# Mutations in a nanobody against a PRC-barrel domain protein

The surface covered by the nanobody lay mainly in the C-terminal part of a PRC-barrel domain containing protein from Burkholderiaceae. It comprised a loop rich in proline and aromatic residues, together with the helical segments on either side. All structures and effects on binding described here were computed, and none was measured in the laboratory.

Target sequence: MTTLHTPDRPVDDGNGGKLVEHDSGDEPGPMVTTTDGLKGSKIVASDGEDVGSVFDIVLDLHHGRIAYAVASSGGTGEMLCAIPWNAMKYDIGDKSFHLDVTAAHVKGTPGFDDEHWPVMTQSRWGMSLHQYYNRTPYWVAG

Starting nanobody sequence: DVQLQASGGGSVQAGGSLRLSCVASQNITSNYSVGWYRQVPGSQRERVALIIFGVTEYAGSVEGRFTISRDNAKNSIYLQMNNLKPEDSAVYYCRAALNGSYWGQGTQVTVSS

Backbone model:
Amino acid sequence: MTTLHTPDRPVDDGNGGKLVEHDSGDEPGPMVTTTDGLKGSKIVASDGEDVGSVFDIVLDLHHGRIAYAVASSGGTGEMLCAIPWNAMKYDIGDKSFHLDVTAAHVKGTPGFDDEHWPVMTQSRWGMSLHQYYNRTPYWVAG
Amino acid sequence: DVQLQASGGGSVQAGGSLRLSCVASQNITSNYSVGWYRQVPGSQRERVALIIFGVTEYAGSVEGRFTISRDNAKNSIYLQMNNLKPEDSAVYYCRAALNGSYWGQGTQVTVSS
Repeated sequence: MTTLHTPDRPVDDGNGGKLVEHDSGDEPGPMVTTTDGLKGSKIVASDGEDVGSVFDIVLDLHHGRIAYAVASSGGTGEMLCAIPWNAMKYDIGDKSFHLDVTAAHVKGTPGFDDEHWPVMTQSRWGMSLHQYYNRTPYWVAG
Repeated sequence: DVQLQASGGGSVQAGGSLRLSCVASQNITSNYSVGWYRQVPGSQRERVALIIFGVTEYAGSVEGRFTISRDNAKNSIYLQMNNLKPEDSAVYYCRAALNGSYWGQGTQVTVSS
């Protein structure tokens, strides 16, 4: 039995339905976390292999979007790669990210280190990265 | 395991040109990011040029003067350096990175005023 969401209906609905145990009838609030709450999360490929963990999150301030996760395969900043946010699905249950590509596919991504990030504002770089993951770039209307 | 062999350094007068070459021991496919870095004693290694996903990037201090290129058929990475200045003097290192990071041994460039 759900407990809290049996409160009286909102004041503007006095013609009650039944007192029903159902999902509260309220839509859940937004699913939110901090970027710090995502760092260290495992990234799991479609073949079940662990390809690393979230090192950092890249935000697109112009569009108000998350652009990329930066993944670390070695636990240090020496071997980083970028993964489009729209290529990943977050699993709340195991608190990890899942990809629809194999570990070998992820490992075929060009790497960089924490001291020498590529210029991520170049549209051709972002388009190429999204294309590598079979995704439309998040900033393209479509 | 990729081994990189850098060459083409040397001494040149200011305003001169040099072409650095870096040959890989095995195929460096287009998926590798490739770049050139330089280091002066007592300083951190600085990225000079990068190719990643076919997009080139340059440090502001060399833009317009240096050109990075690659020839995948020859497993080679190049840096054409024009209009050299004394402040370009450094050891230059090539790098290739995919599922690992591999560095050349370095080649010295000395630009005299």

Residues are numbered sequentially along each chain, not by an antibody scheme. Every mutation was made in the nanobody, and each trial was built on and compared with the running best, initially the starting design.

## CDR1 and CDR2 along the target loop

The first trial changed serine 33 to glycine in CDR1, where the serine hydrogen-bonded to the backbone of target Gly111. The mutation was predicted to impair binding and was dropped. The variant could not be placed reliably on the target. Glycine has no hydroxyl, so the lost hydrogen bond was a plausible cause.

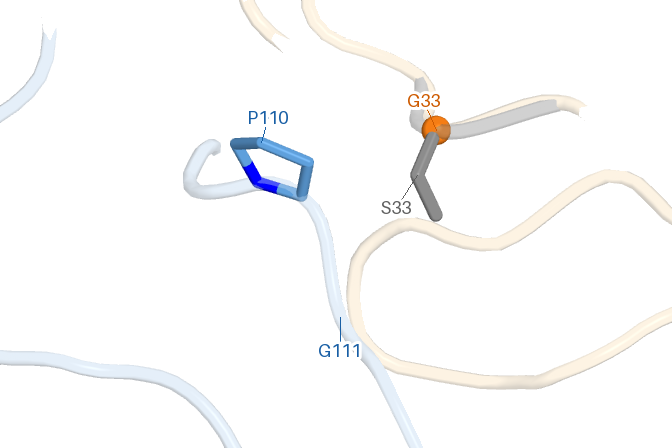
Serine 33 to glycine, overlaid on the earlier pose near target Pro110 and Gly111, with the old side chain in gray, the new in orange and target residues in blue. Each close-up shows one of several predicted models, with close polar atoms joined by dashes; the text follows the consensus of the predictions, so the two can differ.

The second trial combined isoleucine 52 to methionine with glutamate 57 to histidine in CDR2. Ile52 lay against target Pro110, Pro118 and Trp125, while Glu57 touched Pro118 and Val119 and hydrogen-bonded to the Val119 backbone. Together they were predicted to impair binding, and neither was kept. No dependable pose emerged, and the effect could not be assigned to either mutation.

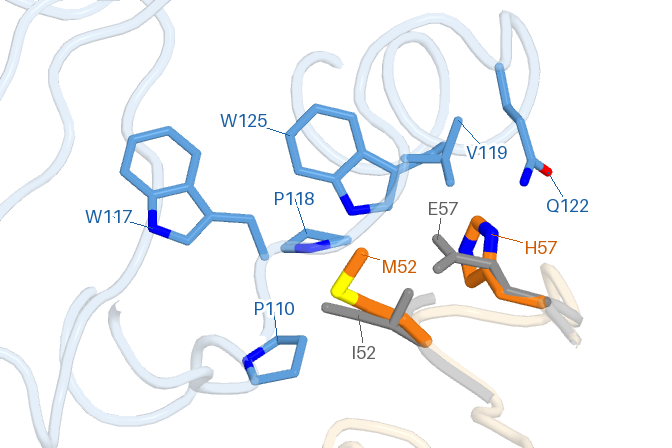
Isoleucine 52 to methionine and glutamate 57 to histidine, overlaid on the earlier pose near target Pro110, Pro118, Val119 and Trp125.

Next came leucine 50 to tryptophan, at a CDR2 position resting on target Pro118. Binding was predicted to be impaired, so leucine stayed. The variant's placement was uncertain, perhaps because the bulky indole did not fit the space beside the proline.

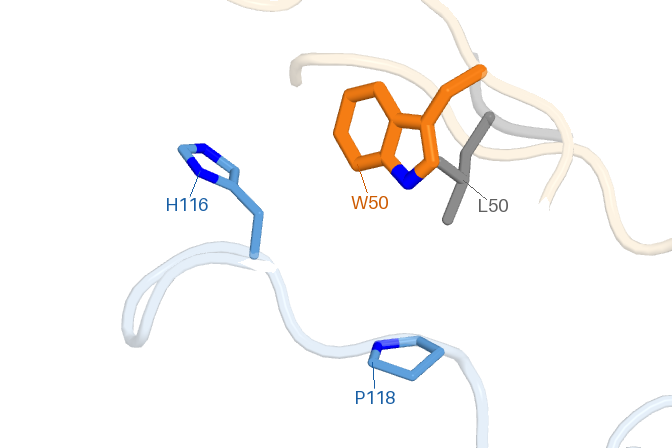
Leucine 50 to tryptophan, with target His116 and Pro118.

## CDR3 at the start of the loop

The fourth trial changed leucine 98 to arginine, replacing a side chain that contacted target Gly108 and Thr109. This was predicted to improve binding, and the variant became the running best. Arg98 lay against target Lys107 and Gly108. No salt bridge accounted for the gain, although a long side chain with a polar tip may have suited this spot better than leucine.

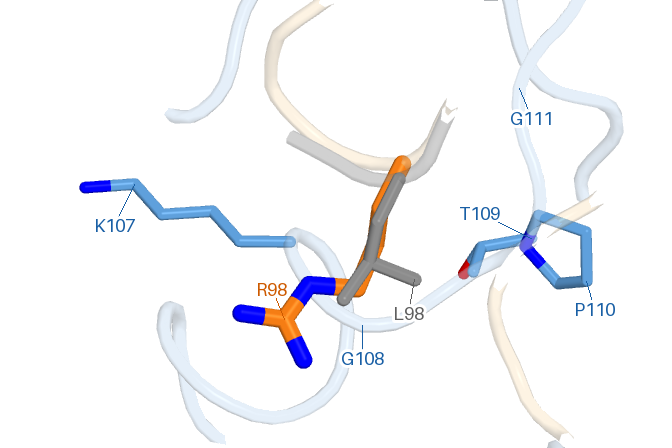
Leucine 98 to arginine, with target Lys107, Gly108 and Thr109.

The neighbouring mutation, alanine 97 to methionine, altered a residue that touched only target Gly111. It was predicted to improve binding and was carried forward. Met97 still met Gly111 and also reached target Met79 and Phe112, suggesting that its flexible, nonpolar chain covered a hydrophobic patch beyond the reach of alanine.

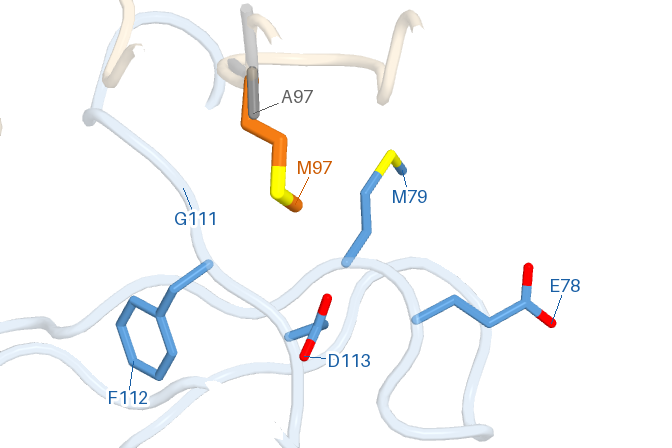
Alanine 97 to methionine, with target Met79, Gly111 and Phe112.

## CDR2 between the prolines and the helix

The sixth trial changed isoleucine 52 to valine, at the contact with target Pro110, Pro118 and Trp125. It was predicted to impair binding severely and was discarded. No trustworthy arrangement of the complex was found. Valine is one carbon smaller and may have been too short to fill the space among these rings.

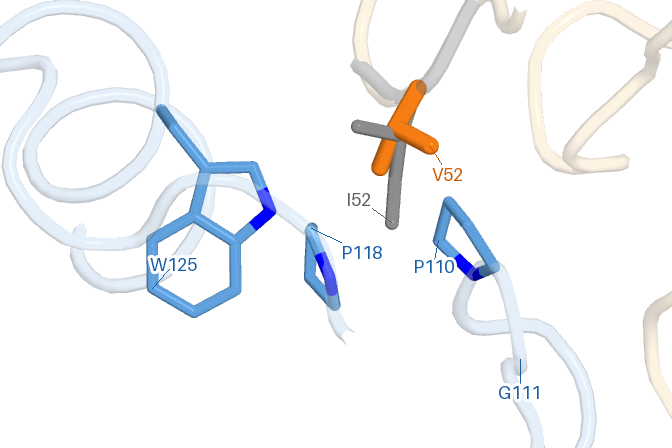
Isoleucine 52 to valine, with target Pro110, Gly111, Pro118 and Trp125.

Glutamate 57 to arginine then replaced the residue that touched target Pro118 and Val119 and hydrogen-bonded to the latter's backbone. A large impairment of binding was predicted, leaving the running best unchanged. The binding geometry was unresolved. Arginine is longer, positively charged and a hydrogen-bond donor, so it probably could not take over the role of an acceptor.

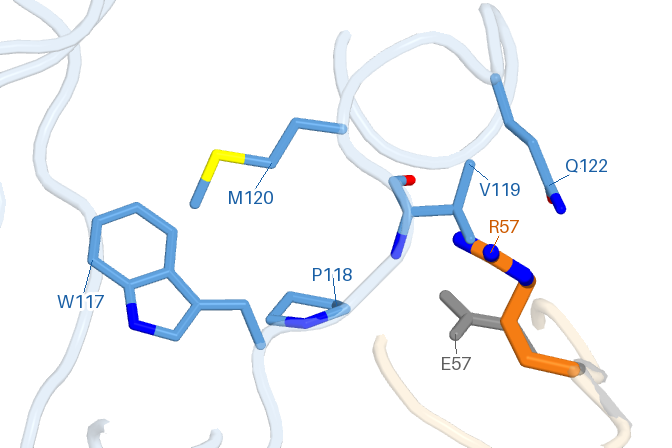
Glutamate 57 to arginine, overlaid on the earlier pose near target Pro118, Val119 and Gln122.

The eighth trial paired valine 55 to alanine with glutamate 57 to glutamine. Val55 rested on target Arg124 and Trp125, and Glu57 still lay along Pro118 and Val119. The pair was predicted to improve binding, and both mutations were retained.

Ala55 kept the valine's partners, while Gln57 preserved the glutamate's contacts and added a hydrogen bond to target Gln122. New hydrogen bonds also joined the backbones of nanobody Phe53 and Thr56 to target Ser128 and Gln122, respectively. A smaller residue may have let CDR2 settle closer, and an amide can both donate and accept hydrogen bonds, but the two contributions were not separated.

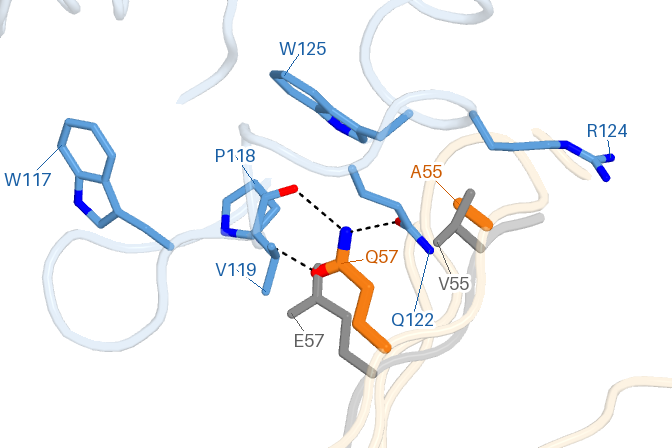
Valine 55 to alanine and glutamate 57 to glutamine, with target Val119, Gln122, Arg124 and Trp125.

The ninth trial changed phenylalanine 53 to valine. In the running best, this ring contacted target Pro110, Trp125, Ser128, Leu129 and Tyr132. The mutation was predicted to impair binding markedly and was not kept. Val53 held the backbone hydrogen bond to Ser128 and the other contacts but fell short of Tyr132. Nanobody Asn31 also lost its hydrogen bond to the target Gly108 backbone, although Met97 gained a contact with target Asp113. The broad aromatic ring probably filled this largely nonpolar site more completely.

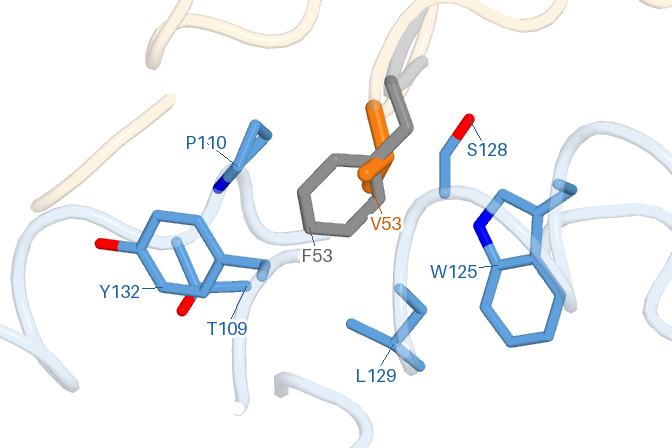
Phenylalanine 53 to valine, with target Pro110, Trp125, Ser128, Leu129 and Tyr132.

## Positions across the CDRs

The tenth trial changed tyrosine 32 to phenylalanine, at a CDR1 residue that only grazed target Pro110. Removing the hydroxyl was predicted to improve binding, and this variant became the running best. Phe32 made the same marginal contact, so the contacts did not explain the gain.

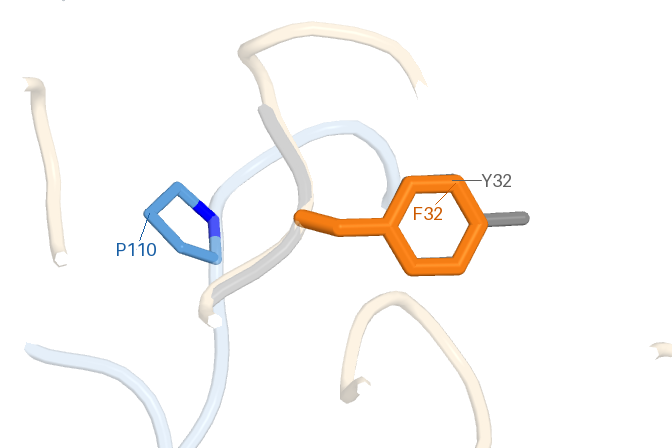
Tyrosine 32 to phenylalanine, with target Pro110.

Alanine 55 to tyrosine was then combined with arginine 95 to lysine. Ala55 touched target Arg124 and Trp125, and Arg95 in CDR3 formed a salt bridge with target Asp113. The combination was predicted to impair binding greatly, and both mutations were dropped.

Lys95 maintained the salt bridge, whereas Tyr55 touched only Arg124. Nanobody Phe53 lost its hydrogen bond to target Ser128 and its contact with Tyr132, and a backbone-to-backbone hydrogen bond between nanobody Met97 and target Gly111 disappeared. The tyrosine may have pushed CDR2 off the helix, though a cost from lysine could not be excluded.

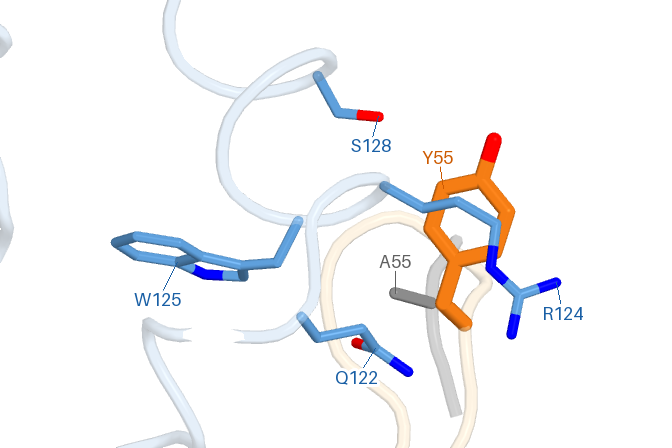
Alanine 55 to tyrosine, with target Gln122, Arg124, Trp125 and Ser128.

The twelfth trial made isoleucine 52 to methionine alone, again at the contact with target Pro110, Pro118 and Trp125. Predicted binding was essentially unchanged, and isoleucine remained. Met52 kept those partners and added target Gly111 and Phe112, but the hydrogen bonds from nanobody Asn31 to Gly108 and from Met97 to Gly111 were lost, perhaps offsetting the gain. This hinted that histidine had caused the setback in the second trial, although the surrounding design had since changed.

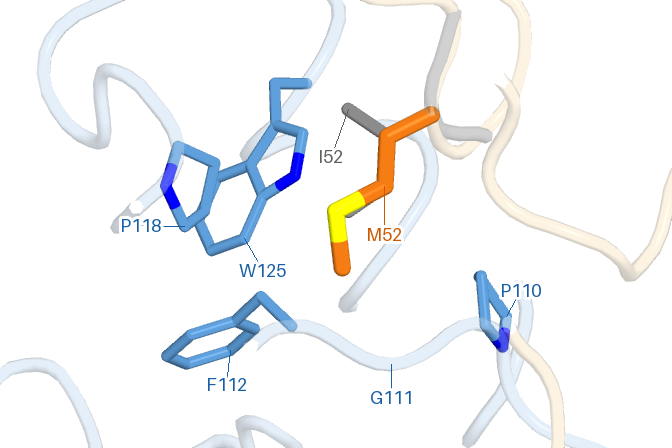
Isoleucine 52 to methionine, with target Pro110, Gly111, Phe112, Pro118 and Trp125.

Serine 33 to isoleucine next replaced the hydroxyl bonded to the target Gly111 backbone. It was predicted to impair binding strongly and was set aside. The variant had no well-defined position on the target. A branched hydrocarbon could not supply the hydrogen bond and may have crowded the loop.

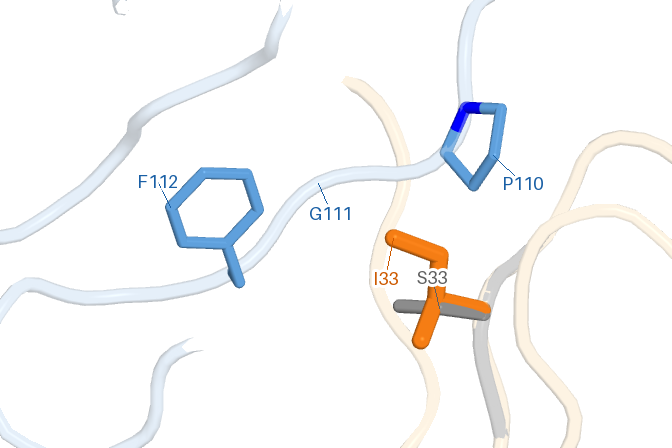
Serine 33 to isoleucine, overlaid on the earlier pose near target Pro110, Gly111 and Phe112.

The following trial changed serine 33 to tyrosine, at the same contact with target Gly111. Here too a severe impairment of binding was predicted, and serine was retained. The pose was again unreliable. Tyrosine's hydroxyl sits much farther from the main chain, so the results with glycine, isoleucine and tyrosine all suggested a need for a hydrogen-bonding group at short reach.

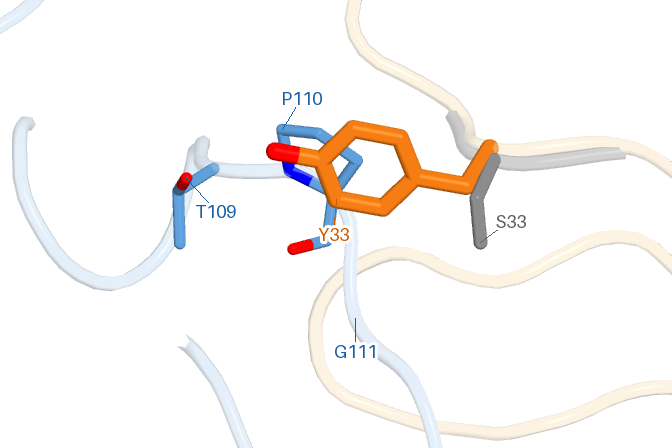
Serine 33 to tyrosine, overlaid on the earlier pose near target Thr109, Pro110 and Gly111.

The fifteenth trial changed asparagine 99 to arginine, at a CDR3 residue lying against target Lys107. The mutation was predicted to impair binding and was not adopted. Arg99 still touched Lys107, but nanobody Met97 lost its backbone hydrogen bond with target Gly111. Another positive charge beside the lysine and the nanobody's own Arg98 may have displaced CDR3.

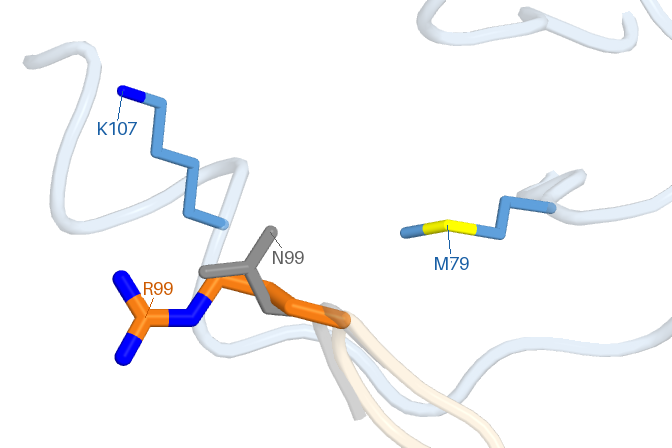
Asparagine 99 to arginine, with target Met79 and Lys107.

## The whole interface

The best design overall came from the tenth trial and carried Phe32, Ala55, Gln57, Met97 and Arg98 as its mutations. It was predicted to improve binding greatly over the start, and its interface was modelled with confidence.

Final nanobody sequence: DVQLQASGGGSVQAGGSLRLSCVASQNITSNFSVGWYRQVPGSQRERVALIIFGATQYAGSVEGRFTISRDNAKNSIYLQMNNLKPEDSAVYYCRAMRNGSYWGQGTQVTVSS

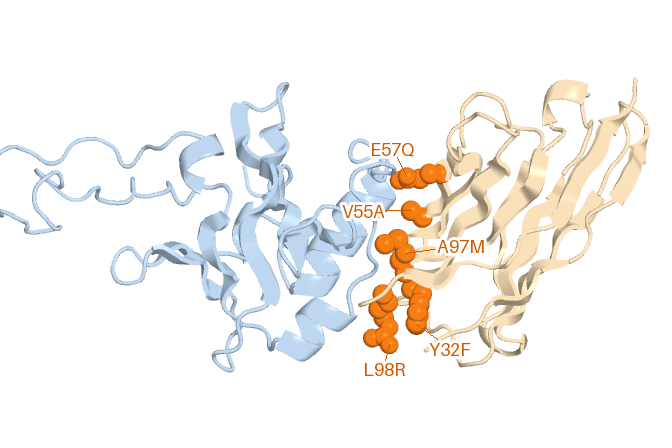
The whole final complex, with the target in pale blue, the nanobody in pale orange and side chains that differ from the start as orange spheres.

The predictions favored well-fitted nonpolar side chains around target Pro110, Pro118 and Trp125: leucine at nanobody position 50, isoleucine or methionine at 52 and phenylalanine at 53. They also favored methionine at 97, reaching target Met79 and Phe112, and, for less evident reasons, phenylalanine at 32 and arginine at 98.

Among polar contacts, they favored serine at 33 for the target Gly111 backbone, and glutamine at 57 for Val119 and Gln122, accompanied by a small alanine at 55. The final model also retained the Arg95 salt bridge to target Asp113, the Asn31 hydrogen bond to Gly108, and contacts from framework Tyr37, Arg45 and Arg47 to target His116, though their importance was not tested individually.

The predictions argued against replacing Ser33, shrinking positions 52 or 53 to valine, and placing tryptophan at 50 or arginine at 57 or 99. Histidine at 57 and tyrosine at 55 were also suspect, but each was seen only alongside another mutation.